# Nanobody edits against a Micrarchaeota ACT domain-containing protein

The target is an ACT domain-containing protein from Candidatus Micrarchaeota.

Target sequence: MKELLVLAKDRIGLLADLSYALGQENVNIESISADTMGDKAVIHLVVSDEKKGKEILERRGFIVLSSDAMVVKVIDRPGELAKVARTLSDAKVNIKNVQLVTKERNIALYLFRVDNVKKASSLLKGYM

Starting nanobody, numbered sequentially along the chain: EVQLVESGGGLVQAGGSLRLSCVASGIGANIDDMAWYRQPPGNERDWVATILFGLTKYADSVKGRFTVSRDNAKNTLYLQMNSLEPEDTATYYCWDPAEQIWGQGTLVTVSS

Predicted structure:
Amino acid sequence: MKELLVLAKDRIGLLADLSYALGQENVNIESISADTMGDKAVIHLVVSDEKKGKEILERRGFIVLSSDAMVVKVIDRPGELAKVARTLSDAKVNIKNVQLVTKERNIALYLFRVDNVKKASSLLKGYM
Amino acid sequence: EVQLVESGGGLVQAGGSLRLSCVASGIGANIDDMAWYRQPPGNERDWVATILFGLTKYADSVKGRFTVSRDNAKNTLYLQMNSLEPEDTATYYCWDPAEQIWGQGTLVTVSS
């Protein structure tokens, strides 16, 4: 099973609409969780058909992140992002790209693209 | 009572370019998180592009040819369409996923 990482604007009925879209085309949701930060939602899905699920959601206007992407929550103060980057580099995980997605109060949400998402996710559990 | 109005459609030769505009108006209107769709004659609506939280994604059929941009001062979303092909002929709509509203559409016809 493979995880899809989806960005969406948070709203009433979001998860219901997403679930309905997948079910209409016989893609089963094995696992779903959503985390919100301001008006933004990060949705983690495990589906029966990753490729079909991605296509369905993209046709409905959702942003489905690449399989080498992960979301990291970092305290928004000097040096905190550097700690995350160093943790990954010390474990020989290559960072392909980092992009700030949003800030809410004292937390920044970053999108990381890495060469080993499973290892990076394990190393950064406290940041996710 | 958010309203979306598309403009900029027209007739263009294959290989040409057009820029579509989508103006959002009404209480609570903004263009931060928007999508473009198109409906070819006699066919279902197709997703074209999404801009959400500063990230952009494009349908494979338009990647490298179409670009979404915004002018927040004018509350206007743009779709720059380059290297147009006859298969791009459609009515183009902007869509606000938060309000779940469509604009009226603007027709693009690409002749060979």

All structures and binding outcomes here are computed predictions, not measurements.

## Phe53 to Trp, Pro97 to Thr, Glu99 to Arg

In CDR2, Phe53 lies against the target's Ala8, Lys9 and Lys40. In CDR3, the Pro97 backbone hydrogen-bonds to target Arg11, and Glu99 has no lasting contact.

The variant behaves as a greatly improved binder in the prediction and becomes the baseline. Trp53 keeps the old contacts and adds target Leu7, Asp39, Val101 and Thr102. Thr97 only grazes Arg11, and Arg99 stays free. The salt bridge to Lys9 passes from binder Asp33 to Asp32, and binder Asn30 gains a hydrogen bond there. The broader indole ring is a plausible contributor, though no edit is isolated.

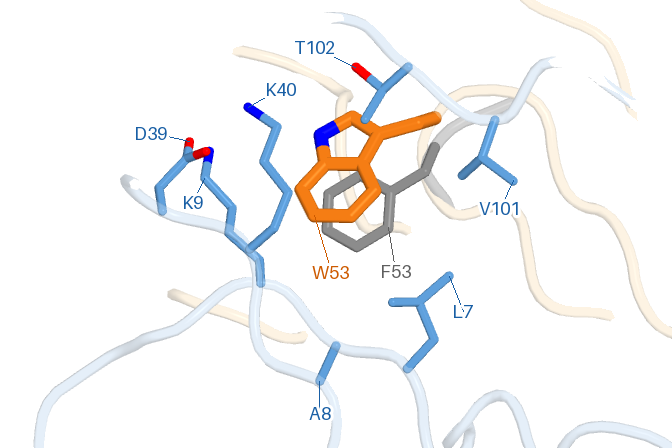
Phe53 to Trp, with the old side chain gray, the new one orange and target residues, including Leu7, Lys9, Lys40 and Val101, blue. Throughout, dashed lines are the polar contacts of just the one model drawn; a bond that most other predictions lack is treated as absent in the text.

## Gln100 to Tyr

Gln100, in CDR3, only brushes the target's Arg11 and Asp17.

The edit seems to diminish predicted affinity, so the baseline stays. Tyr100 hydrogen-bonds to both residues and rests on Arg11, but binder Asn30 and Asp32 lose their bonds to target Lys9, and binder Asp33 nears the like-charged target Asp39. The local gain probably costs more in CDR1 than it earns.

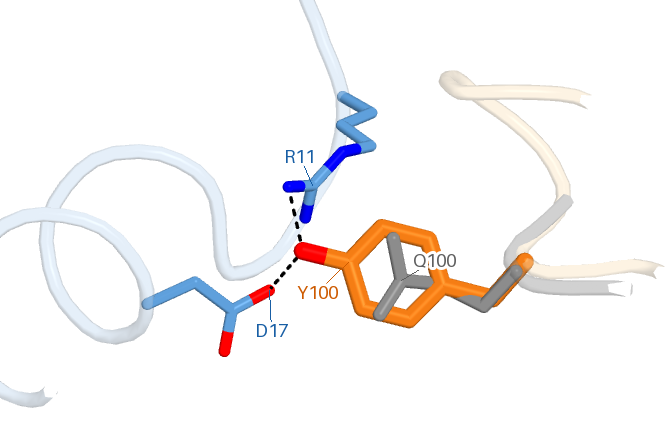
Gln100 to Tyr, with target Arg11 and Asp17.

## Asn30 to Ser, Leu52 to Ser, Trp53 to Pro

Asn30 hydrogen-bonds to target Lys9. Leu52 sits against target Leu7, Ala8 and Ile63, beside the wide footprint of Trp53.

Where these edits are made, predicted affinity drops sharply, and no reliable binding pose emerges. Stripping two large hydrophobic side chains from CDR2 probably removes much of its buried surface.

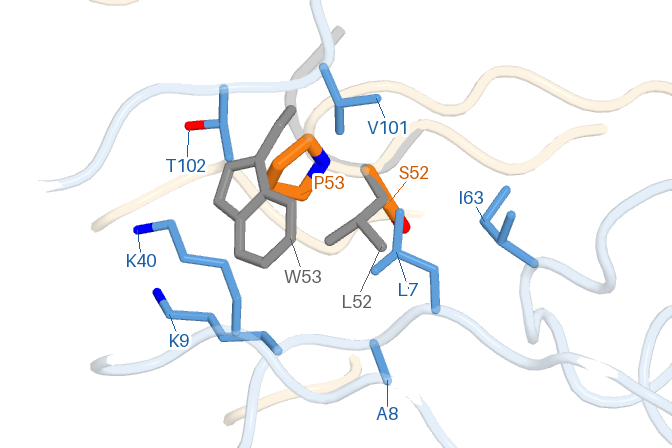
Trp53 to Pro and Leu52 to Ser, overlaid on the baseline pose, with target Leu7, Ala8, Lys9 and Ile63.

## Thr50 to Ser, Lys57 to Val, Ala98 to Leu

Thr50 hydrogen-bonds to the backbone of target Gly61 and contacts Ile63. Lys57 also lies on Ile63 and bonds to the target's Val64 backbone. Ala98 skims target Arg11.

For this variant, predicted affinity falls far below the baseline, with no dependable pose. Serine lacks threonine's methyl group, and valine cannot reproduce lysine's reach or side-chain hydrogen bond. Either could matter, as could the added bulk of Leu98.

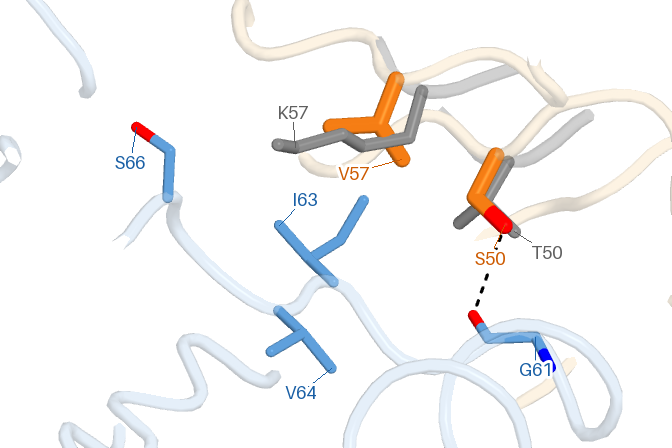
Thr50 to Ser and Lys57 to Val, with target Gly61, Ile63 and Val64.

## Leu52 to Ile, Leu55 to Trp, Gln100 to Thr

Leu52 covers target Leu7, Ala8 and Ile63, while Leu55 meets target Leu7, Gln99 and Val101. Gln100 is at the fringe, near target Arg11 and Asp17.

Carrying these edits, the binder forms a far weaker predicted interaction than the baseline, and its placement is uncertain. Both CDR2 positions remain hydrophobic, so the trouble may be shape: isoleucine branches nearer the backbone, and tryptophan needs much more room.

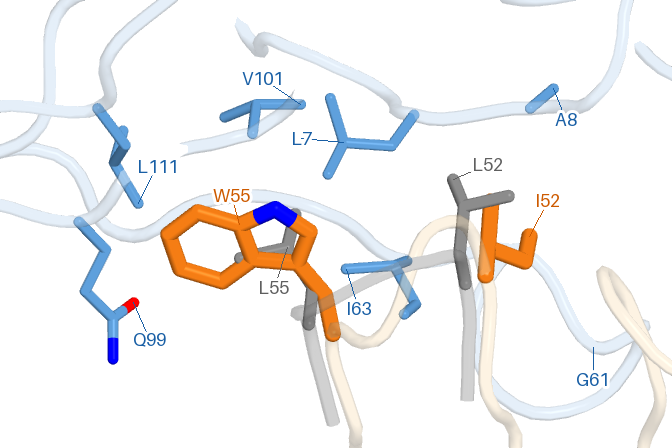
Leu55 to Trp and Leu52 to Ile, with target Leu7, Ile63, Gln99 and Val101.

## Leu55 to Ser

Leu55 rests on the target's Leu7, Gln99 and Val101, all strand residues.

The variant behaves as a severely compromised binder in the model, finding no convincing pose. This edit stands alone, which points to position 55 as an anchor. A small polar side chain presumably cannot cover the largely nonpolar patch.

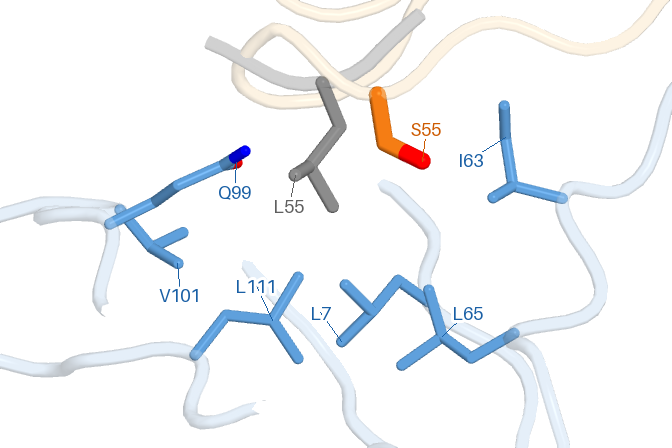
Leu55 to Ser, with target Leu7, Ile63, Gln99 and Val101.

## Ile31 to Thr, Gly54 to Asn, Leu55 to Ile

Ile31, in CDR1, has no persistent contact. The Gly54 backbone hydrogen-bonds to target Gln99 and Val101, and Leu55 touches both, along with target Leu7.

These edits seem to enhance predicted affinity, and the design becomes the baseline. Asn54 retains the backbone bonds, adds side-chain bonds to the backbone of target Leu100 and Val101, and lies against Val101. Ile55 trades Leu7 for target Ile63, while Thr31 remains out of contact. Binder Asn30 and Tyr37 lose hydrogen bonds. Better pairing with the target strand may outweigh those losses, but the credit belongs to the set.

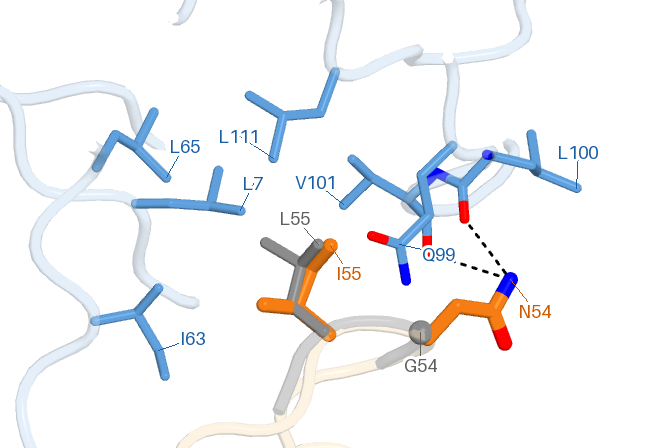
Leu55 to Ile and Gly54 to Asn, with target Ile63, Gln99, Leu100 and Val101.

## Leu52 to Pro

Leu52 spans the target's Leu7, Ala8 and Ile63.

Where proline replaces it, predicted affinity slips a long way, and the pose cannot be trusted. Proline has less reach, lacks a backbone NH and restricts the chain, so it may both uncover the patch and distort CDR2.

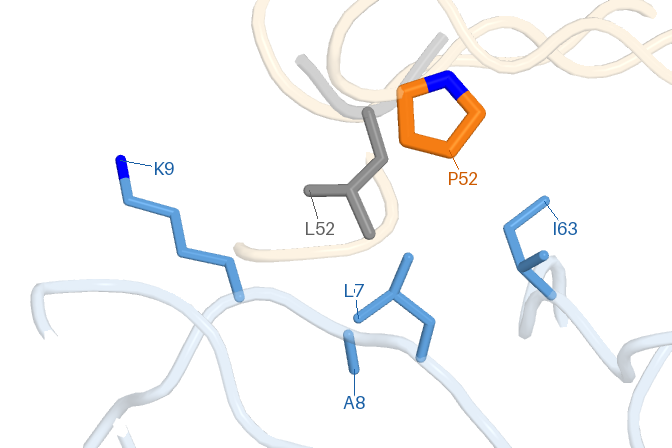
Leu52 to Pro, with target Leu7, Ala8, Lys9 and Ile63.

## Asp32 to Asn, Asn54 to Ala, Lys57 to Arg

Asp32 forms a salt bridge with target Lys9, though it is also near target Asp39. Asn54 bonds to the target strand from Gln99 to Val101, and Lys57 contacts target Ile63 and Val64.

For this variant, predicted affinity falls steeply, and no pose is well supported. Losing both the charge pair and the Asn54 amide is a likely cause, although Arg57 cannot be cleared.

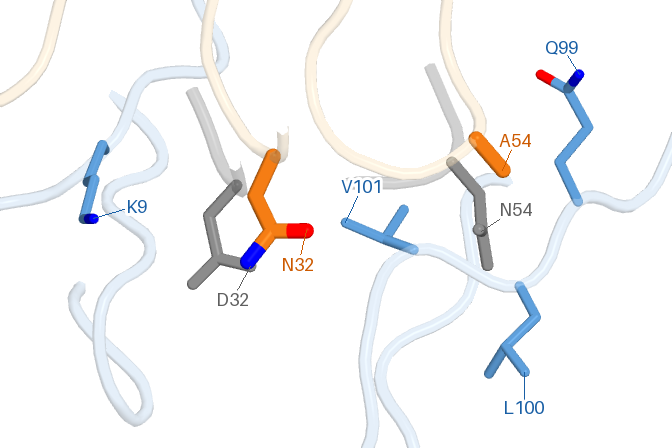
Asn54 to Ala and Asp32 to Asn, with target Lys9, Gln99, Leu100 and Val101.

## Asp33 to Lys, Leu52 to Val, Ile55 to Val

Asp33 lies against target Lys9. Leu52 covers target Leu7, Ala8 and Ile63, and Ile55 covers Ile63 and target Gln99 and Val101.

Carrying these edits, the binder is expected to hold the target far more weakly than the baseline does, without a settled pose. The valines shorten two hydrophobic contacts, and Lys33 may be repelled by Lys9.

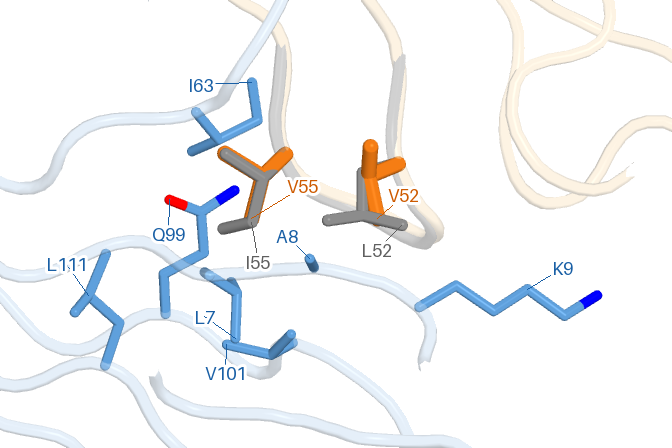
Ile55 to Val and Leu52 to Val, overlaid on the baseline pose, with target Leu7, Ile63 and Val101.

## Ile55 to Asn

Ile55 nestles among the target's Ile63, Gln99 and Val101.

The variant is predicted to be a much poorer binder. Asn55 touches only target Leu7, and binder Trp53 loses Val101. Binder Tyr37 regains hydrogen bonds to the backbone of target Arg59 and Gly61, evidently too little to compensate. Asparagine is close to leucine in size, so together with the serine result this suggests that position 55 needs nonpolar character.

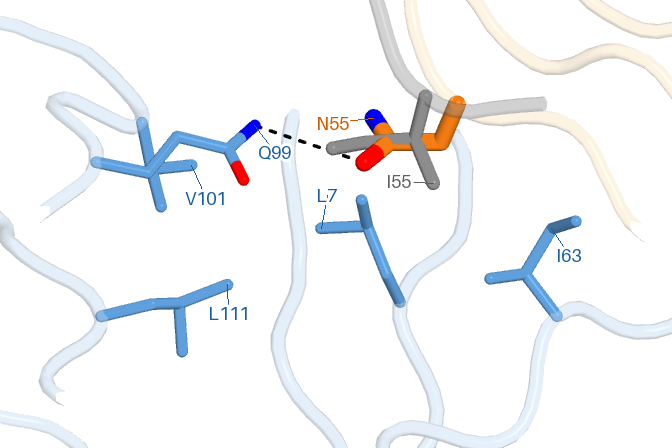
Ile55 to Asn, with target Leu7, Ile63, Gln99 and Val101.

## Asp32 to Ser, Asp33 to Tyr, Asn54 to Tyr

Asp32 pairs with target Lys9, which Asp33 also touches. Asn54 hydrogen-bonds along target Gln99 to Val101.

These edits seem to diminish predicted affinity greatly, leaving no credible pose. Ser32 cannot form the salt bridge, and two new aromatic rings may crowd places that held short side chains.

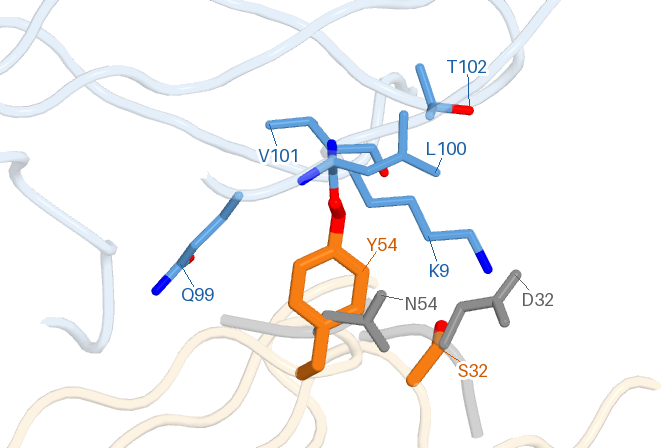
Asn54 to Tyr and Asp32 to Ser, with target Lys9, Gln99, Leu100 and Val101.

## Asp33 to Ser

Asp33 touches target Lys9, but the salt bridge belongs to its neighbor Asp32.

Where serine is introduced, predicted affinity climbs, and this design becomes the baseline. Ser33 keeps the contact, Asp32 now also lies against Lys9, and binder Asn30 recovers its hydrogen bond to it. Binder Tyr37 bonds again to the target's Arg59 backbone, while binder Trp47 loses target Gly61. A small neutral residue probably lets CDR1 settle around Lys9 without a surplus negative charge.

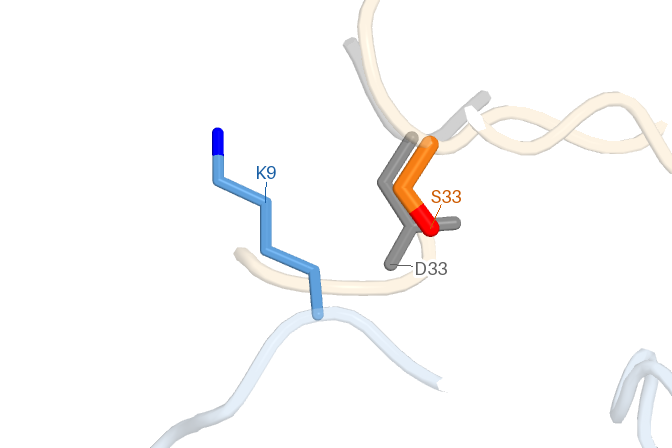
Asp33 to Ser, with target Lys9.

## Asn30 to Tyr, Thr50 to Leu, Leu52 to Ile

Asn30 bonds to target Lys9, and Thr50 to the target's Gly61 backbone. Thr50 and Leu52 both touch target Ile63, with Leu52 extending to target Leu7 and Ala8.

For this variant, computed affinity falls far below the baseline, and the pose is unresolved. Leu50 adds bulk and lacks a hydroxyl, which may be enough. Ile52 appears in a second heavy loss, again with other edits, so its own effect remains unknown.

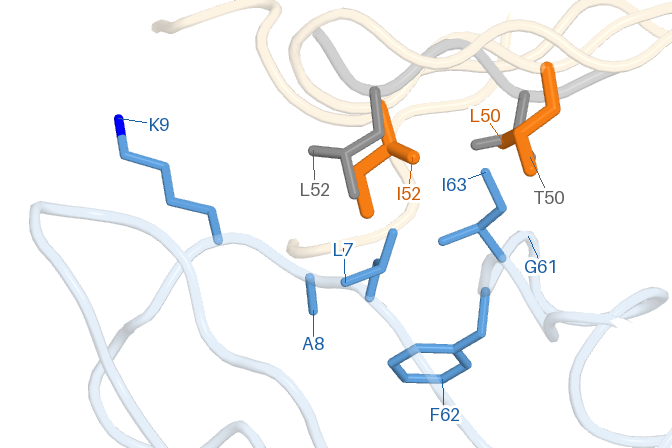
Leu52 to Ile and Thr50 to Leu, with target Leu7, Ala8, Gly61 and Ile63.

## Leu52 to Met, Trp53 to Thr, Ala98 to Asp

Leu52 contacts target Leu7, Ala8 and Ile63. Trp53 stretches from the target's Leu7 and Lys40 to Val101 and Thr102, and Ala98 touches target Lys9.

Carrying these edits, the binder forms a much weaker modelled interaction than the baseline. Met52 exchanges Ile63 for Lys40, and Thr53 makes only glancing contacts. Asp98 gains a salt bridge to Lys9, but binder Asn30 and Asp32 lose their hold on it, with Asp32 turning to Lys40. Rearranged charge pairs apparently cannot replace the lost CDR2 packing.

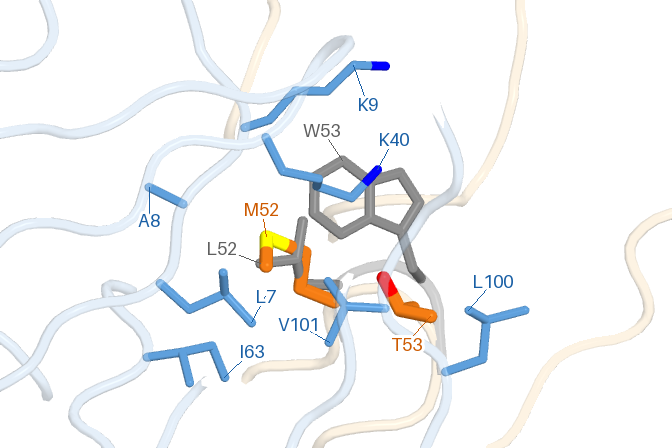
Trp53 to Thr and Leu52 to Met, with target Leu7, Lys40, Ile63 and Val101.

## Thr50 to Val

Thr50 hydrogen-bonds to the target's Gly61 backbone and sits against Gly61 and Ile63.

The variant behaves as a compromised binder in the prediction. Val50 still touches Ile63 but loses Gly61. Valine is nearly threonine's shape with a methyl replacing the hydroxyl, so the missing hydrogen bond is the likely cost.

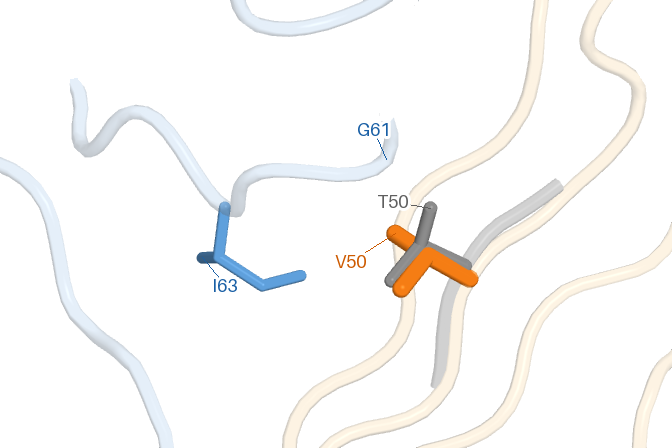
Thr50 to Val, with target Gly61 and Ile63.

## Asp32 to Gln, Asn54 to His, Lys57 to Phe

Asp32 holds target Lys9 by a salt bridge, Asn54 bonds along target Gln99 to Val101, and Lys57 lies on target Ile63.

These edits seem to cut predicted affinity drastically, and no reliable pose is found. Gln32 has no charge, and His54 may not reproduce the amide's bonding geometry. The part played by Phe57 cannot be separated.

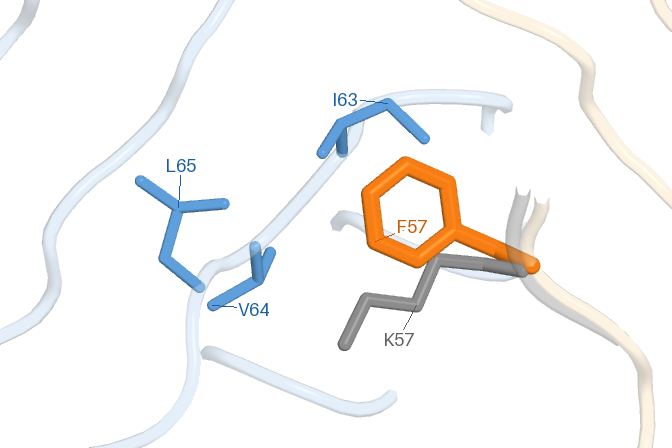
Lys57 to Phe, overlaid on the baseline pose, with target Ile63, Val64 and Leu65.

## Thr50 to Tyr

Thr50 fits against target Gly61 and Ile63, bonding to the Gly61 backbone.

Where tyrosine takes its place, predicted affinity plunges, and the pose becomes doubtful. Tyrosine has a hydroxyl, but at the far end of a large ring. Since the compact valine costs less, this site probably limits size as well as rewarding a hydrogen bond.

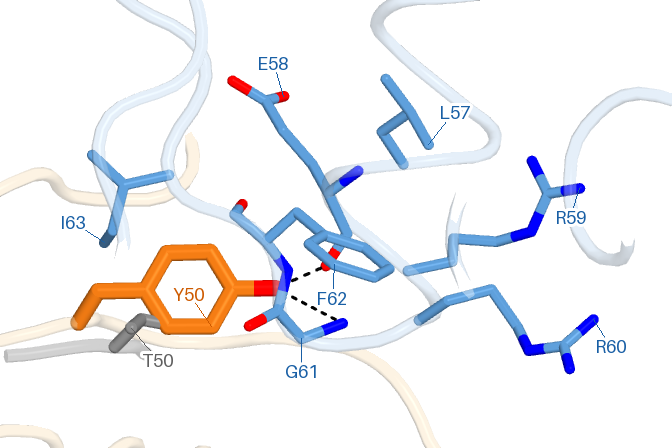
Thr50 to Tyr, with target residues Leu57 through Ile63.

## The best design

The best design is the baseline formed by Asp33 to Ser. It also carries Ile31 to Thr, Phe53 to Trp, Gly54 to Asn, Leu55 to Ile, Pro97 to Thr and Glu99 to Arg. It is predicted to bind far better than the starting nanobody, with a confidently modelled interface.

Final sequence: EVQLVESGGGLVQAGGSLRLSCVASGIGANTDSMAWYRQPPGNERDWVATILWNITKYADSVKGRFTVSRDNAKNTLYLQMNSLEPEDTATYYCWDTARQIWGQGTLVTVSS

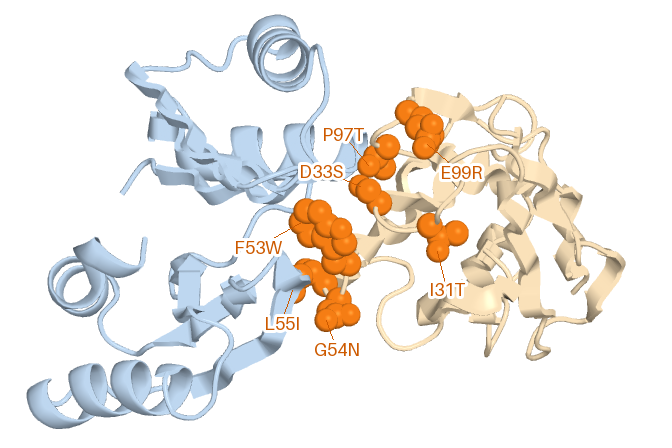
The final complex, with the target pale blue, the binder pale orange and side chains that differ from the start as orange spheres.

## What this target wants

The predictions favor an interface centered on CDR2, with hydrophobic side chains covering target Leu7, Ala8, Ile63 and Val101. That means leucine at binder position 52, a broad aromatic such as tryptophan at 53, and isoleucine or leucine at 55. Single edits argue against proline at 52 and small polar residues at 55.

Around this core, they favor short side chains that bond to the target's backbone: Thr50 to target Gly61, and Asn54 to target Leu100 and Val101. Position 50 appears to need both its hydroxyl and its small size. Framework Tyr37 and Trp47 contact the target helix around Arg59 and are untested. Lys57 is worth retaining against target Ile63, though it is only ever replaced alongside other edits.

At target Lys9, the favored arrangement is a salt bridge from Asp32, a hydrogen bond from Asn30 and a small neutral residue at 33. The predictions discourage new CDR3 contacts that come at this arrangement's expense, as those of Tyr100 appear to.